Interviewer: An exposed phenylalanine on a helix marks this site on the cystatin-type domain of rat kininogen-1.

The target sequence is: CNDESLFQAVDTALKKYNAGLKSGNQFVLYQVTEGTKKDGSKTFYSFKYQIKEGNCSVQSGFAWQDCDFKDAEEAATGECTATLEKRRNNKFSIATQICNITPGK

The starting antibody Fv is: VH: EVQLVESGGGLVQPGGSLRLSCAASGFSTRRQNGNWVRQAPGKGLEWVGQIKVRGRKSTTHYAESVKGRFTISRDDSKNSLYLQMNSLKTEDTAVYYCARENTIYPELFYWGQGTTVTVSS VL: DIVMTQTPLSLSVTPGQPASISCKSSQSIVNSFGKSRLNWVLQKPGQSPQRLIYEVSKRDSGVPDRFSGSGSGTDFTLKISRVEAEDVGVYYCMQNYKGYTFGQGTKLEIK

Predicted structure:
Amino acid sequence: CNDESLFQAVDTALKKYNAGLKSGNQFVLYQVTEGTKKDGSKTFYSFKYQIKEGNCSVQSGFAWQDCDFKDAEEAATGECTATLEKRRNNKFSIATQICNITPGK
Amino acid sequence: EVQLVESGGGLVQPGGSLRLSCAASGFSTRRQNGNWVRQAPGKGLEWVGQIKVRGRKSTTHYAESVKGRFTISRDDSKNSLYLQMNSLKTEDTAVYYCARENTIYPELFYWGQGTTVTVSS
Amino acid sequence: DIVMTQTPLSLSVTPGQPASISCKSSQSIVNSFGKSRLNWVLQKPGQSPQRLIYEVSKRDSGVPDRFSGSGSGTDFTLKISRVEAEDVGVYYCMQNYKGYTFGQGTKLEIK
Repeated sequence: CNDESLFQAVDTALKKYNAGLKSGNQFVLYQVTEGTKKDGSKTFYSFKYQIKEGNCSVQSGFAWQDCDFKDAEEAATGECTATLEKRRNNKFSIATQICNITPGK
Repeated sequence: EVQLVESGGGLVQPGGSLRLSCAASGFSTRRQNGNWVRQAPGKGLEWVGQIKVRGRKSTTHYAESVKGRFTISRDDSKNSLYLQMNSLKTEDTAVYYCARENTIYPELFYWGQGTTVTVSS
Repeated sequence: DIVMTQTPLSLSVTPGQPASISCKSSQSIVNSFGKSRLNWVLQKPGQSPQRLIYEVSKRDSGVPDRFSGSGSGTDFTLKISRVEAEDVGVYYCMQNYKGYTFGQGTKLEIK
């Protein structure tokens, strides 16, 4: 699998997820647990990834890469599955994305 | 082919200093944590410390036996990890290994070949 | 500090027979996703360490399927279903939850 393209697909998915949050903190990527590439007339990346609540407000203007994780006991966690289509110029469009969030304590 | 190659080991007197390097080839170190692990003659593996990478930031952590004496740093432009060792003691005599783990892909993990440090009068 | 305790410290095994190595952590090594940060590392004679298993049971690329890991909580096991001559060396369990901590090592020999 192309690690840089997979990373860019994951980044796109997480940025879209964070952009949909109305309040609270951004989520930060923890690990990519599965990832596949399917080449055909179109190229698709399908992956599972784990996220943790970060310490930056969704209104902060920071990218998730610049946020630290919130304290482990307090941080919400998420397990996400996504499929993205690779477009021209290393850009992606999201075909599906589902995240299941477990609240912090 | 992925390789990690340590260098900088040698013979040094107690109280001296030595700087170890770990050069990576075949992969980028941007998203890689760095660890130093040592093995005294005839003994098991002992963790020395790590540099953890998170975004543009990094943090360092050390075993109590080396805290204050050893410093870990990295230079991604050279794909290198460093261990600065000061105030060396005879008990620091060991083979020193670097180990690198990817911050987000847990299956990506690499060991170096080791470099020998001998602290003796 | 997290202490990793291995038993036995030495094994002598007839080729083709199974081997089992136990590892116990002094405290939890479970991350926020319920995964134990437990690894098994082999150091063959005269070589650098190499990781065999990560996250309790996941084999690294190239590791034969006769190696398996299991466990939960603070108790973990490495099993070799049929020991071969190439399996000789020292086996370490290692946690990577807070820094690294290694067990004492288990020396595997062929008799």

How do they meet?

Designer: Numbering each chain sequentially, that residue is target F7, which touches heavy-chain R31 and I104. Heavy-chain arginines pair with target E4 and D66, while light-chain CDR-L1 covers the strands around target Y30. The structures are computed, and every change in binding comes from how a structure prediction model rates the variant's interface, not from measurement.

Interviewer: The first trial edits heavy-chain CDR-H3: T to S at position 103, I to V at 104 and Y to F at 105. What happens?

Designer: Predicted affinity rises, and this becomes the incumbent, the design that further edits build on. Heavy-chain F105 keeps tyrosine's contacts with target L6 and V32 and adds D3 and F7. Heavy-chain V104 preserves the backbone hydrogen bond to target V32, and position 103 still only grazes target Y30. Dropping the hydroxyl may suit this largely nonpolar patch, though no edit is isolated.

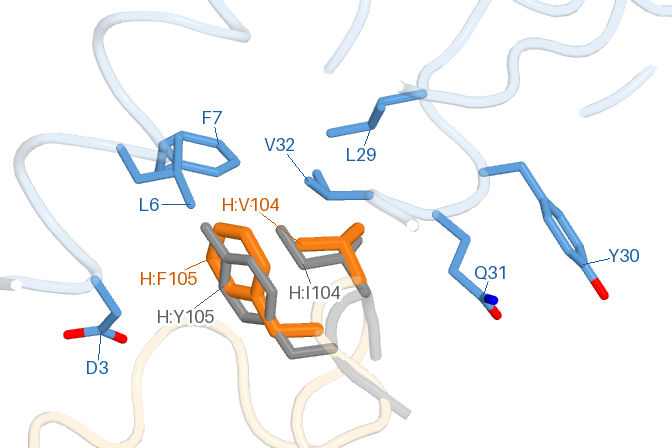
Heavy-chain I to V at 104 and Y to F at 105 near target L6, F7 and V32, with old side chains gray, new ones orange and target residues blue. Here and below, any dashes link polar atoms that lie close in one sampled model; the discussion ignores those that don't recur across predictions.

Interviewer: What about heavy-chain R to Y at position 31 and N to D at 102?

Designer: The pair ranks worse. In CDR-H1, tyrosine still rests on target F7 but cannot replace arginine's salt bridge to target E4. Heavy-chain 102 loses its faint touch on target D3, and heavy-chain F105 lets go of target D3 and F7.

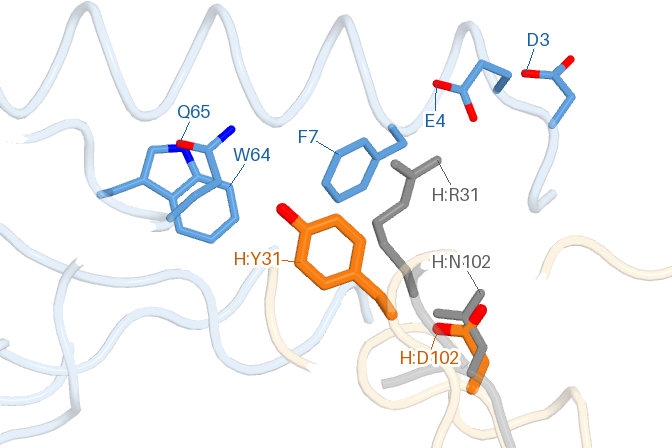
Heavy-chain R to Y at 31 and N to D at 102, with target D3, E4 and F7.

Interviewer: And heavy-chain R to L at position 31 and R to Y at 56, with light-chain F to L at 33?

Designer: These are predicted to be strongly deleterious. The antibody cannot be placed reliably, so its new contacts are unknown. The edits remove a partner for target E4 and the light-chain ring spanning target Y30, Q50, K52, T77 and E79; either loss could matter.

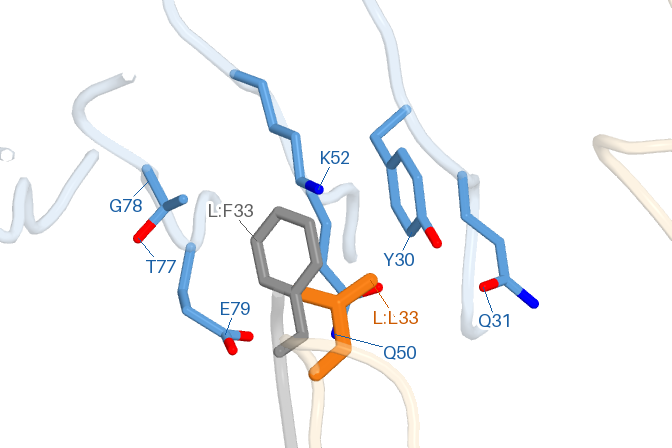
Light-chain F to L at 33, with target Y30, Q50, K52 and E79.

Interviewer: How do heavy-chain R to W at position 54 and light-chain N to M at 31 fare?

Designer: They are predicted to be neutral, so the incumbent stays. In CDR-H2, tryptophan keeps arginine's contact with target F69 and adds V28, W64 and the C67 backbone. Methionine trades a hydrogen bond to target Y30 for packing. Gains and losses may cancel.

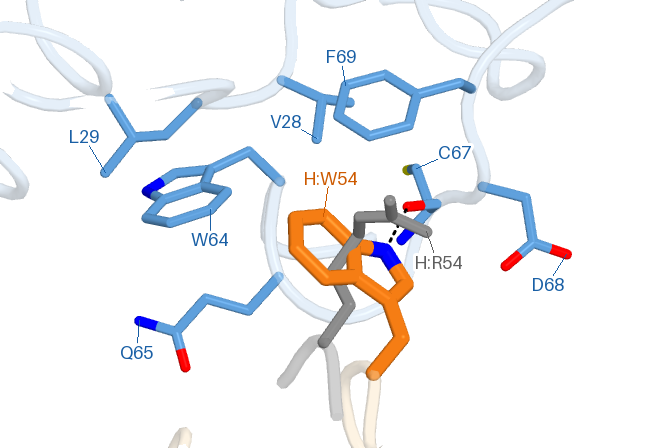
Heavy-chain R to W at 54, with target V28, W64 and F69.

Interviewer: Take heavy-chain R to I at position 54, R to H at 56 and F to Y at 105.

Designer: Predicted affinity falls. Isoleucine still meets target F69, and histidine forms hydrogen bonds with target Q65 and D66, which arginine only skims. But heavy-chain Y105 bonds to the backbone of target F7 instead of packing against that residue, and heavy-chain V104 loses it too. That lost packing may outweigh the polar gains.

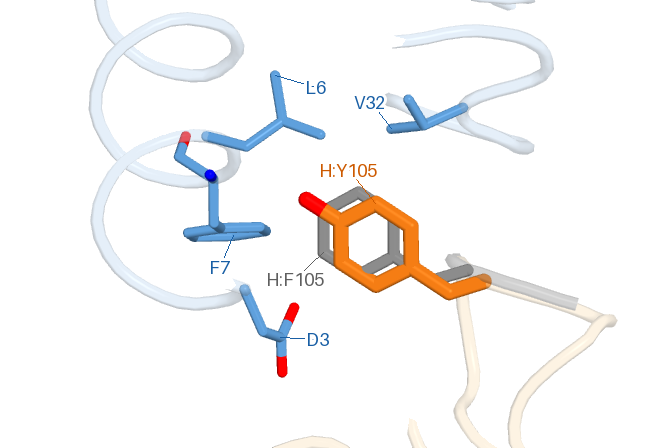
Heavy-chain F to Y at 105, with target D3, L6, F7 and V32.

Interviewer: What of heavy-chain S to Y at position 58, V to I at 104 and F to Y at 105?

Designer: This set is predicted to impair binding. Neither residue at 58 holds the target, and isoleucine matches valine's contacts. Tyrosine at 105 again swaps packing on target F7 for a hydrogen bond, suggesting the hydroxyl is unwelcome, although heavy-chain K57 also loses its salt bridge to target D68.

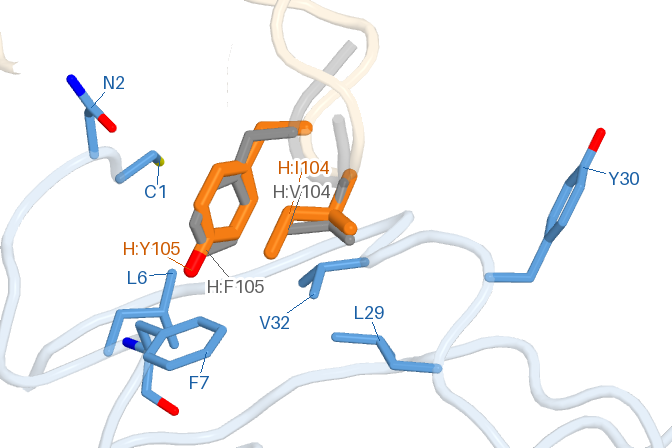
Heavy-chain V to I at 104 and F to Y at 105, with target F7, L29 and V32.

Interviewer: And heavy-chain Q to L at position 32 with L to D at 108?

Designer: That ranks slightly better and becomes the incumbent. Position 32 has no stable target contact either way, while 108 exchanges packing against target D3 for a like charge near it. That would ordinarily repel, so the contacts do not explain the gain.

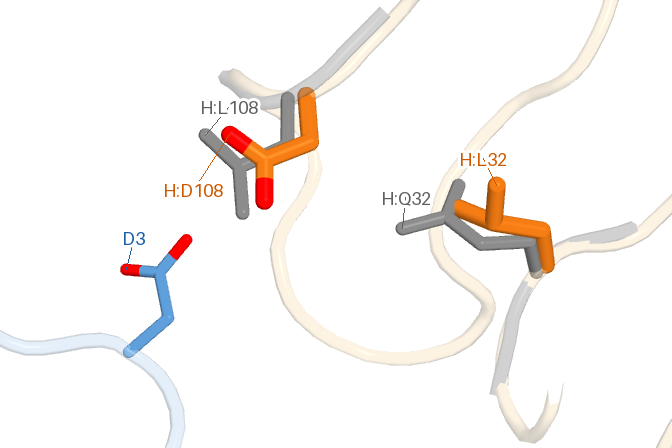
Heavy-chain L to D at 108 and Q to L at 32, with target D3.

Interviewer: How about heavy-chain R to Y at position 31 and F to L at 105, plus light-chain R to Y at 37?

Designer: Predicted affinity falls sharply, and no trustworthy arrangement emerges. In the incumbent, these positions respectively pair with target E4, cover target L6, F7 and V32, and hydrogen-bond to target Q31. Disturbing them together may leave too little anchorage.

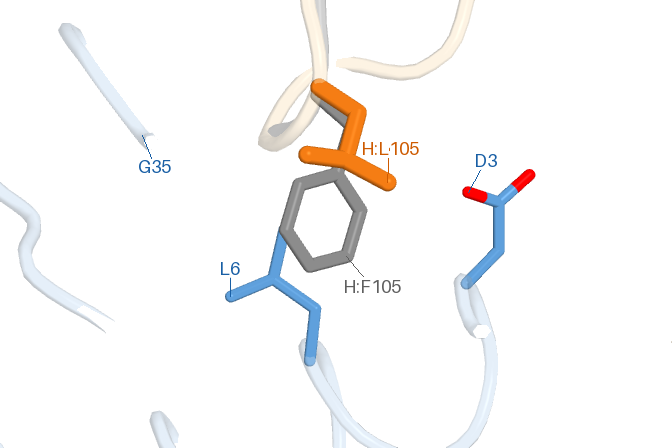
Heavy-chain F to L at 105, with the old binder overlaid on the new pose beside target D3, L6 and G35.

Interviewer: What comes of heavy-chain R to I at position 31 and R to L at 54?

Designer: The variant ranks far worse. The new side chains retain packing on target F7 and F69, but the salt bridges to target E4 and D68 disappear, as does a bond to the target's C67 backbone. Nonpolar contact alone seems insufficient beside these acids.

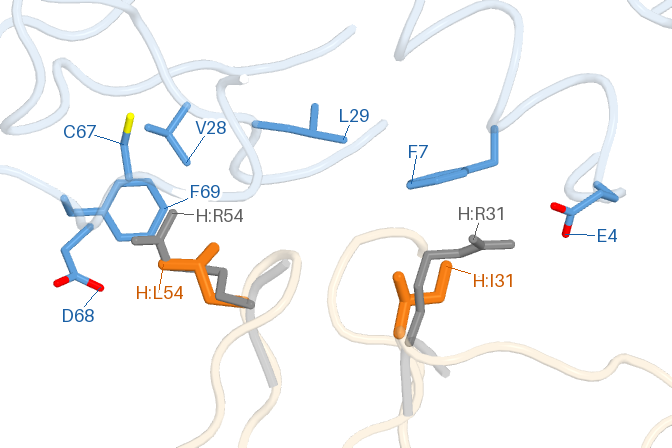
Heavy-chain R to L at 54 and R to I at 31, with target E4, F7, D68 and F69.

Interviewer: Consider heavy-chain K to N at position 57, V to H at 104 and D to H at 108.

Designer: Together they are predicted to be harmful. Asparagine gives up lysine's salt bridge to target D68. Heavy-chain H104 keeps the backbone bond to target V32 and reaches Y30 and W64, but leaves target F7. A hydrogen bond from heavy-chain H108 to target D3 replaces the like-charge pairing, apparently without compensating.

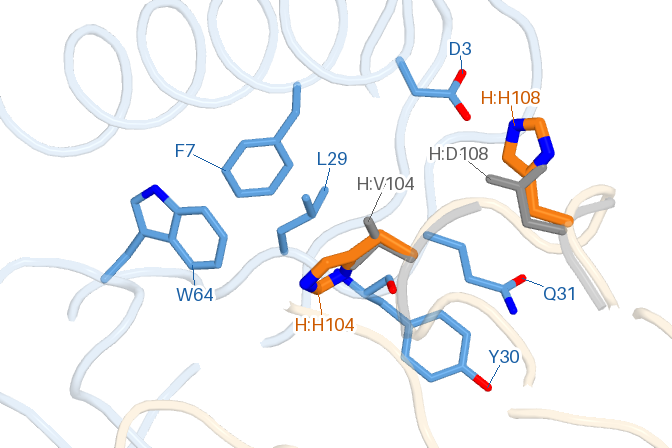
Heavy-chain V to H at 104 and D to H at 108, with target D3, F7, L29 and W64.

Interviewer: And heavy-chain R to K at position 31, R to M at 54 and K to R at 57?

Designer: They rank worse. Position 57 keeps its salt bridge to target D68, but 54 loses its own. Lysine at 31 touches target F7 without pairing with E4, so positive charge alone may not substitute for arginine's reach and geometry.

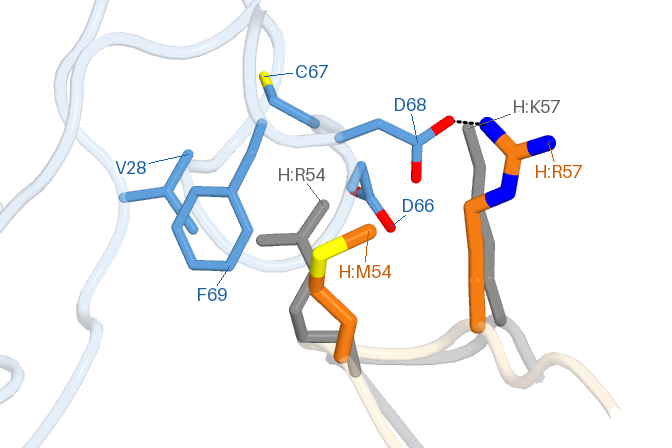
Heavy-chain R to M at 54 and K to R at 57, with target D68 and F69.

Interviewer: What about heavy-chain R to M at position 54 and F to N at 105, with light-chain S to D at 32?

Designer: The combination is predicted to impair binding severely. Aspartate turns a hydrogen bond with target K52 into a salt bridge, but methionine loses target D68 and F69, and the small, polar asparagine abandons target L6 and V32. Even unedited heavy-chain R31 loses target E4 and F7, suggesting a wider shift.

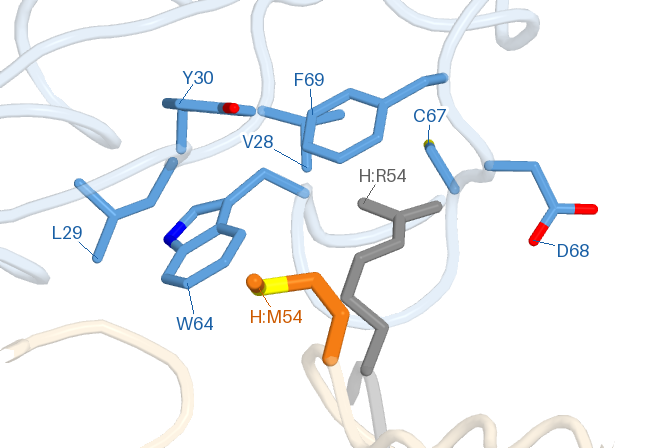
Heavy-chain R to M at 54, with target V28, W64, D68 and F69.

Interviewer: How do heavy-chain S to Y at position 58 and N to H at 102 fare?

Designer: They are predicted to be beneficial, and both enter the incumbent. Neither position contacts the target steadily, before or after. Heavy-chain R56 gains packing and a backbone hydrogen bond with target Q65, so an indirect effect on loop shape is possible, but uncertain.

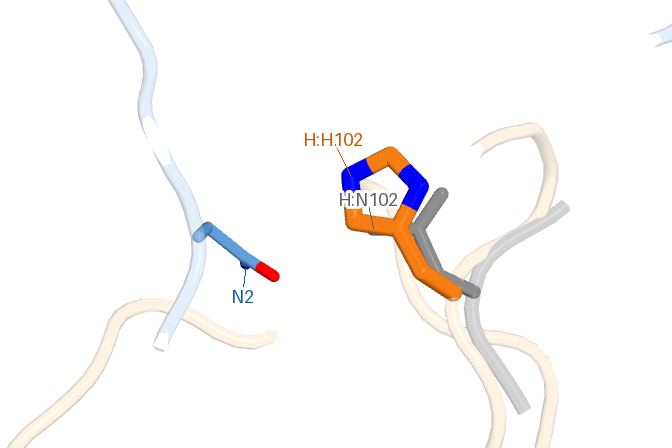
Heavy-chain N to H at 102, with target N2.

Interviewer: Take heavy-chain R to F at position 31 and light-chain N to W at 31.

Designer: Predicted affinity falls steeply. Tryptophan keeps the hydrogen bond to target Y30 and adds packing, and phenylalanine still meets target F7. However, target E4 loses its salt bridges to both heavy-chain R30 and R31, and target D68 loses heavy-chain K57. Those broken charge pairs are a plausible cause.

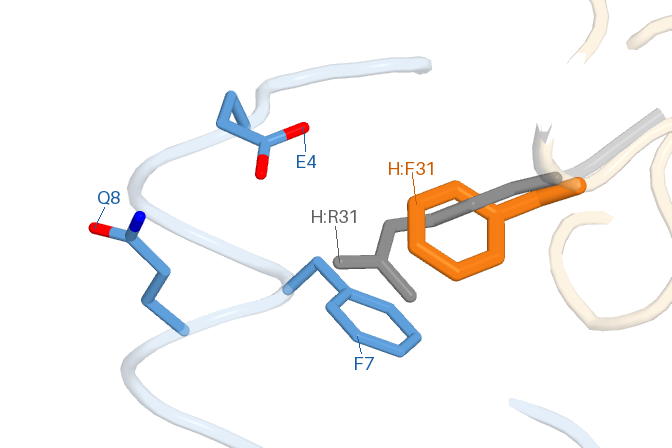
Heavy-chain R to F at 31, with target E4, F7 and Q8.

Interviewer: And heavy-chain L to H at position 32 with light-chain N to D at 31?

Designer: That ranks about the same, leaving the incumbent in place. Heavy-chain 32 still makes no lasting target contact. Aspartate, similar in shape to asparagine, preserves the hydrogen bond to target Y30 and also lies against it.

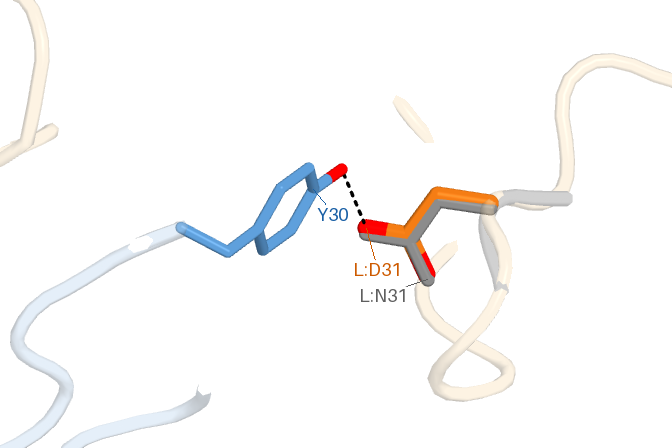
Light-chain N to D at 31, with target Y30.

Interviewer: What of heavy-chain F to W at position 105 and light-chain R to N at 37?

Designer: The pair is predicted to be harmless but no help, and is not kept. Tryptophan holds target F7 and V32, exchanging L6 for C1, T33 and E34. The shorter asparagine loses the hydrogen bond to target Q31, which the broader ring may offset.

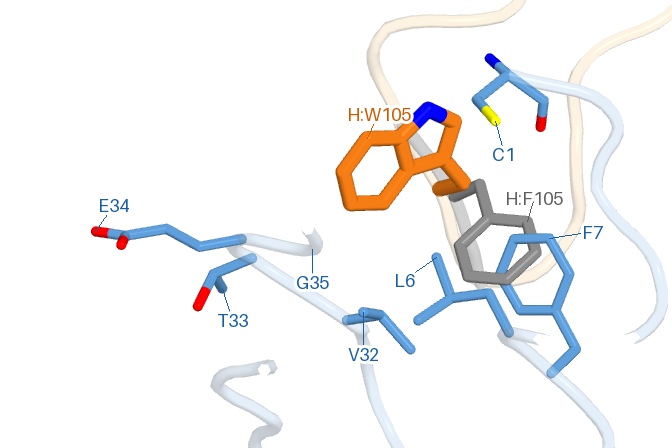
Heavy-chain F to W at 105, with target F7, V32, T33 and E34.

Interviewer: Which design ranks best overall?

Designer: The one carrying heavy-chain L32, Y58, H102, S103, V104, F105 and D108, with the light chain unchanged. It ranks far better than the start, and its interface is predicted with confidence.

Its sequence is: VH: EVQLVESGGGLVQPGGSLRLSCAASGFSTRRLNGNWVRQAPGKGLEWVGQIKVRGRKYTTHYAESVKGRFTISRDDSKNSLYLQMNSLKTEDTAVYYCAREHSVFPEDFYWGQGTTVTVSS VL: DIVMTQTPLSLSVTPGQPASISCKSSQSIVNSFGKSRLNWVLQKPGQSPQRLIYEVSKRDSGVPDRFSGSGSGTDFTLKISRVEAEDVGVYYCMQNYKGYTFGQGTKLEIK

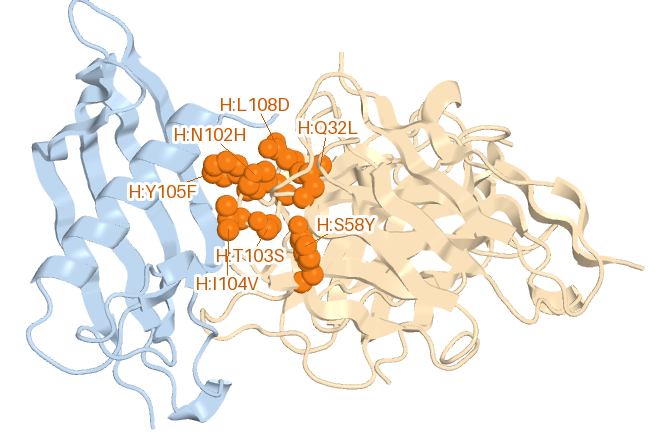
The whole final complex, with the target pale blue, the binder pale orange and side chains that differ from the start as orange spheres.

Interviewer: So what does this target want from a binder?

Designer: Since the edits come in groups, each preference is an inference. The predictions favor a nonpolar center against target L6, F7, L29 and V32: valine at heavy-chain 104, bonded backbone to backbone with target V32, and phenylalanine at 105, where tryptophan also appears tolerable.

Around it they favor positive charges, with heavy-chain R30 and R31 at target E4, heavy-chain R56 at target D66 and heavy-chain K57 at target D68. Heavy-chain 54 suits arginine or tryptophan against target F69. Light-chain F33 lies across the strands, flanked by hydrogen bonds from light-chain 31, 32 and 37, of which 31 and 37 allow some variation.

The predictions disfavor every variant that replaces heavy-chain R31, even with lysine, along with those carrying isoleucine, leucine or methionine at heavy-chain 54, or tyrosine, leucine or asparagine at heavy-chain 105.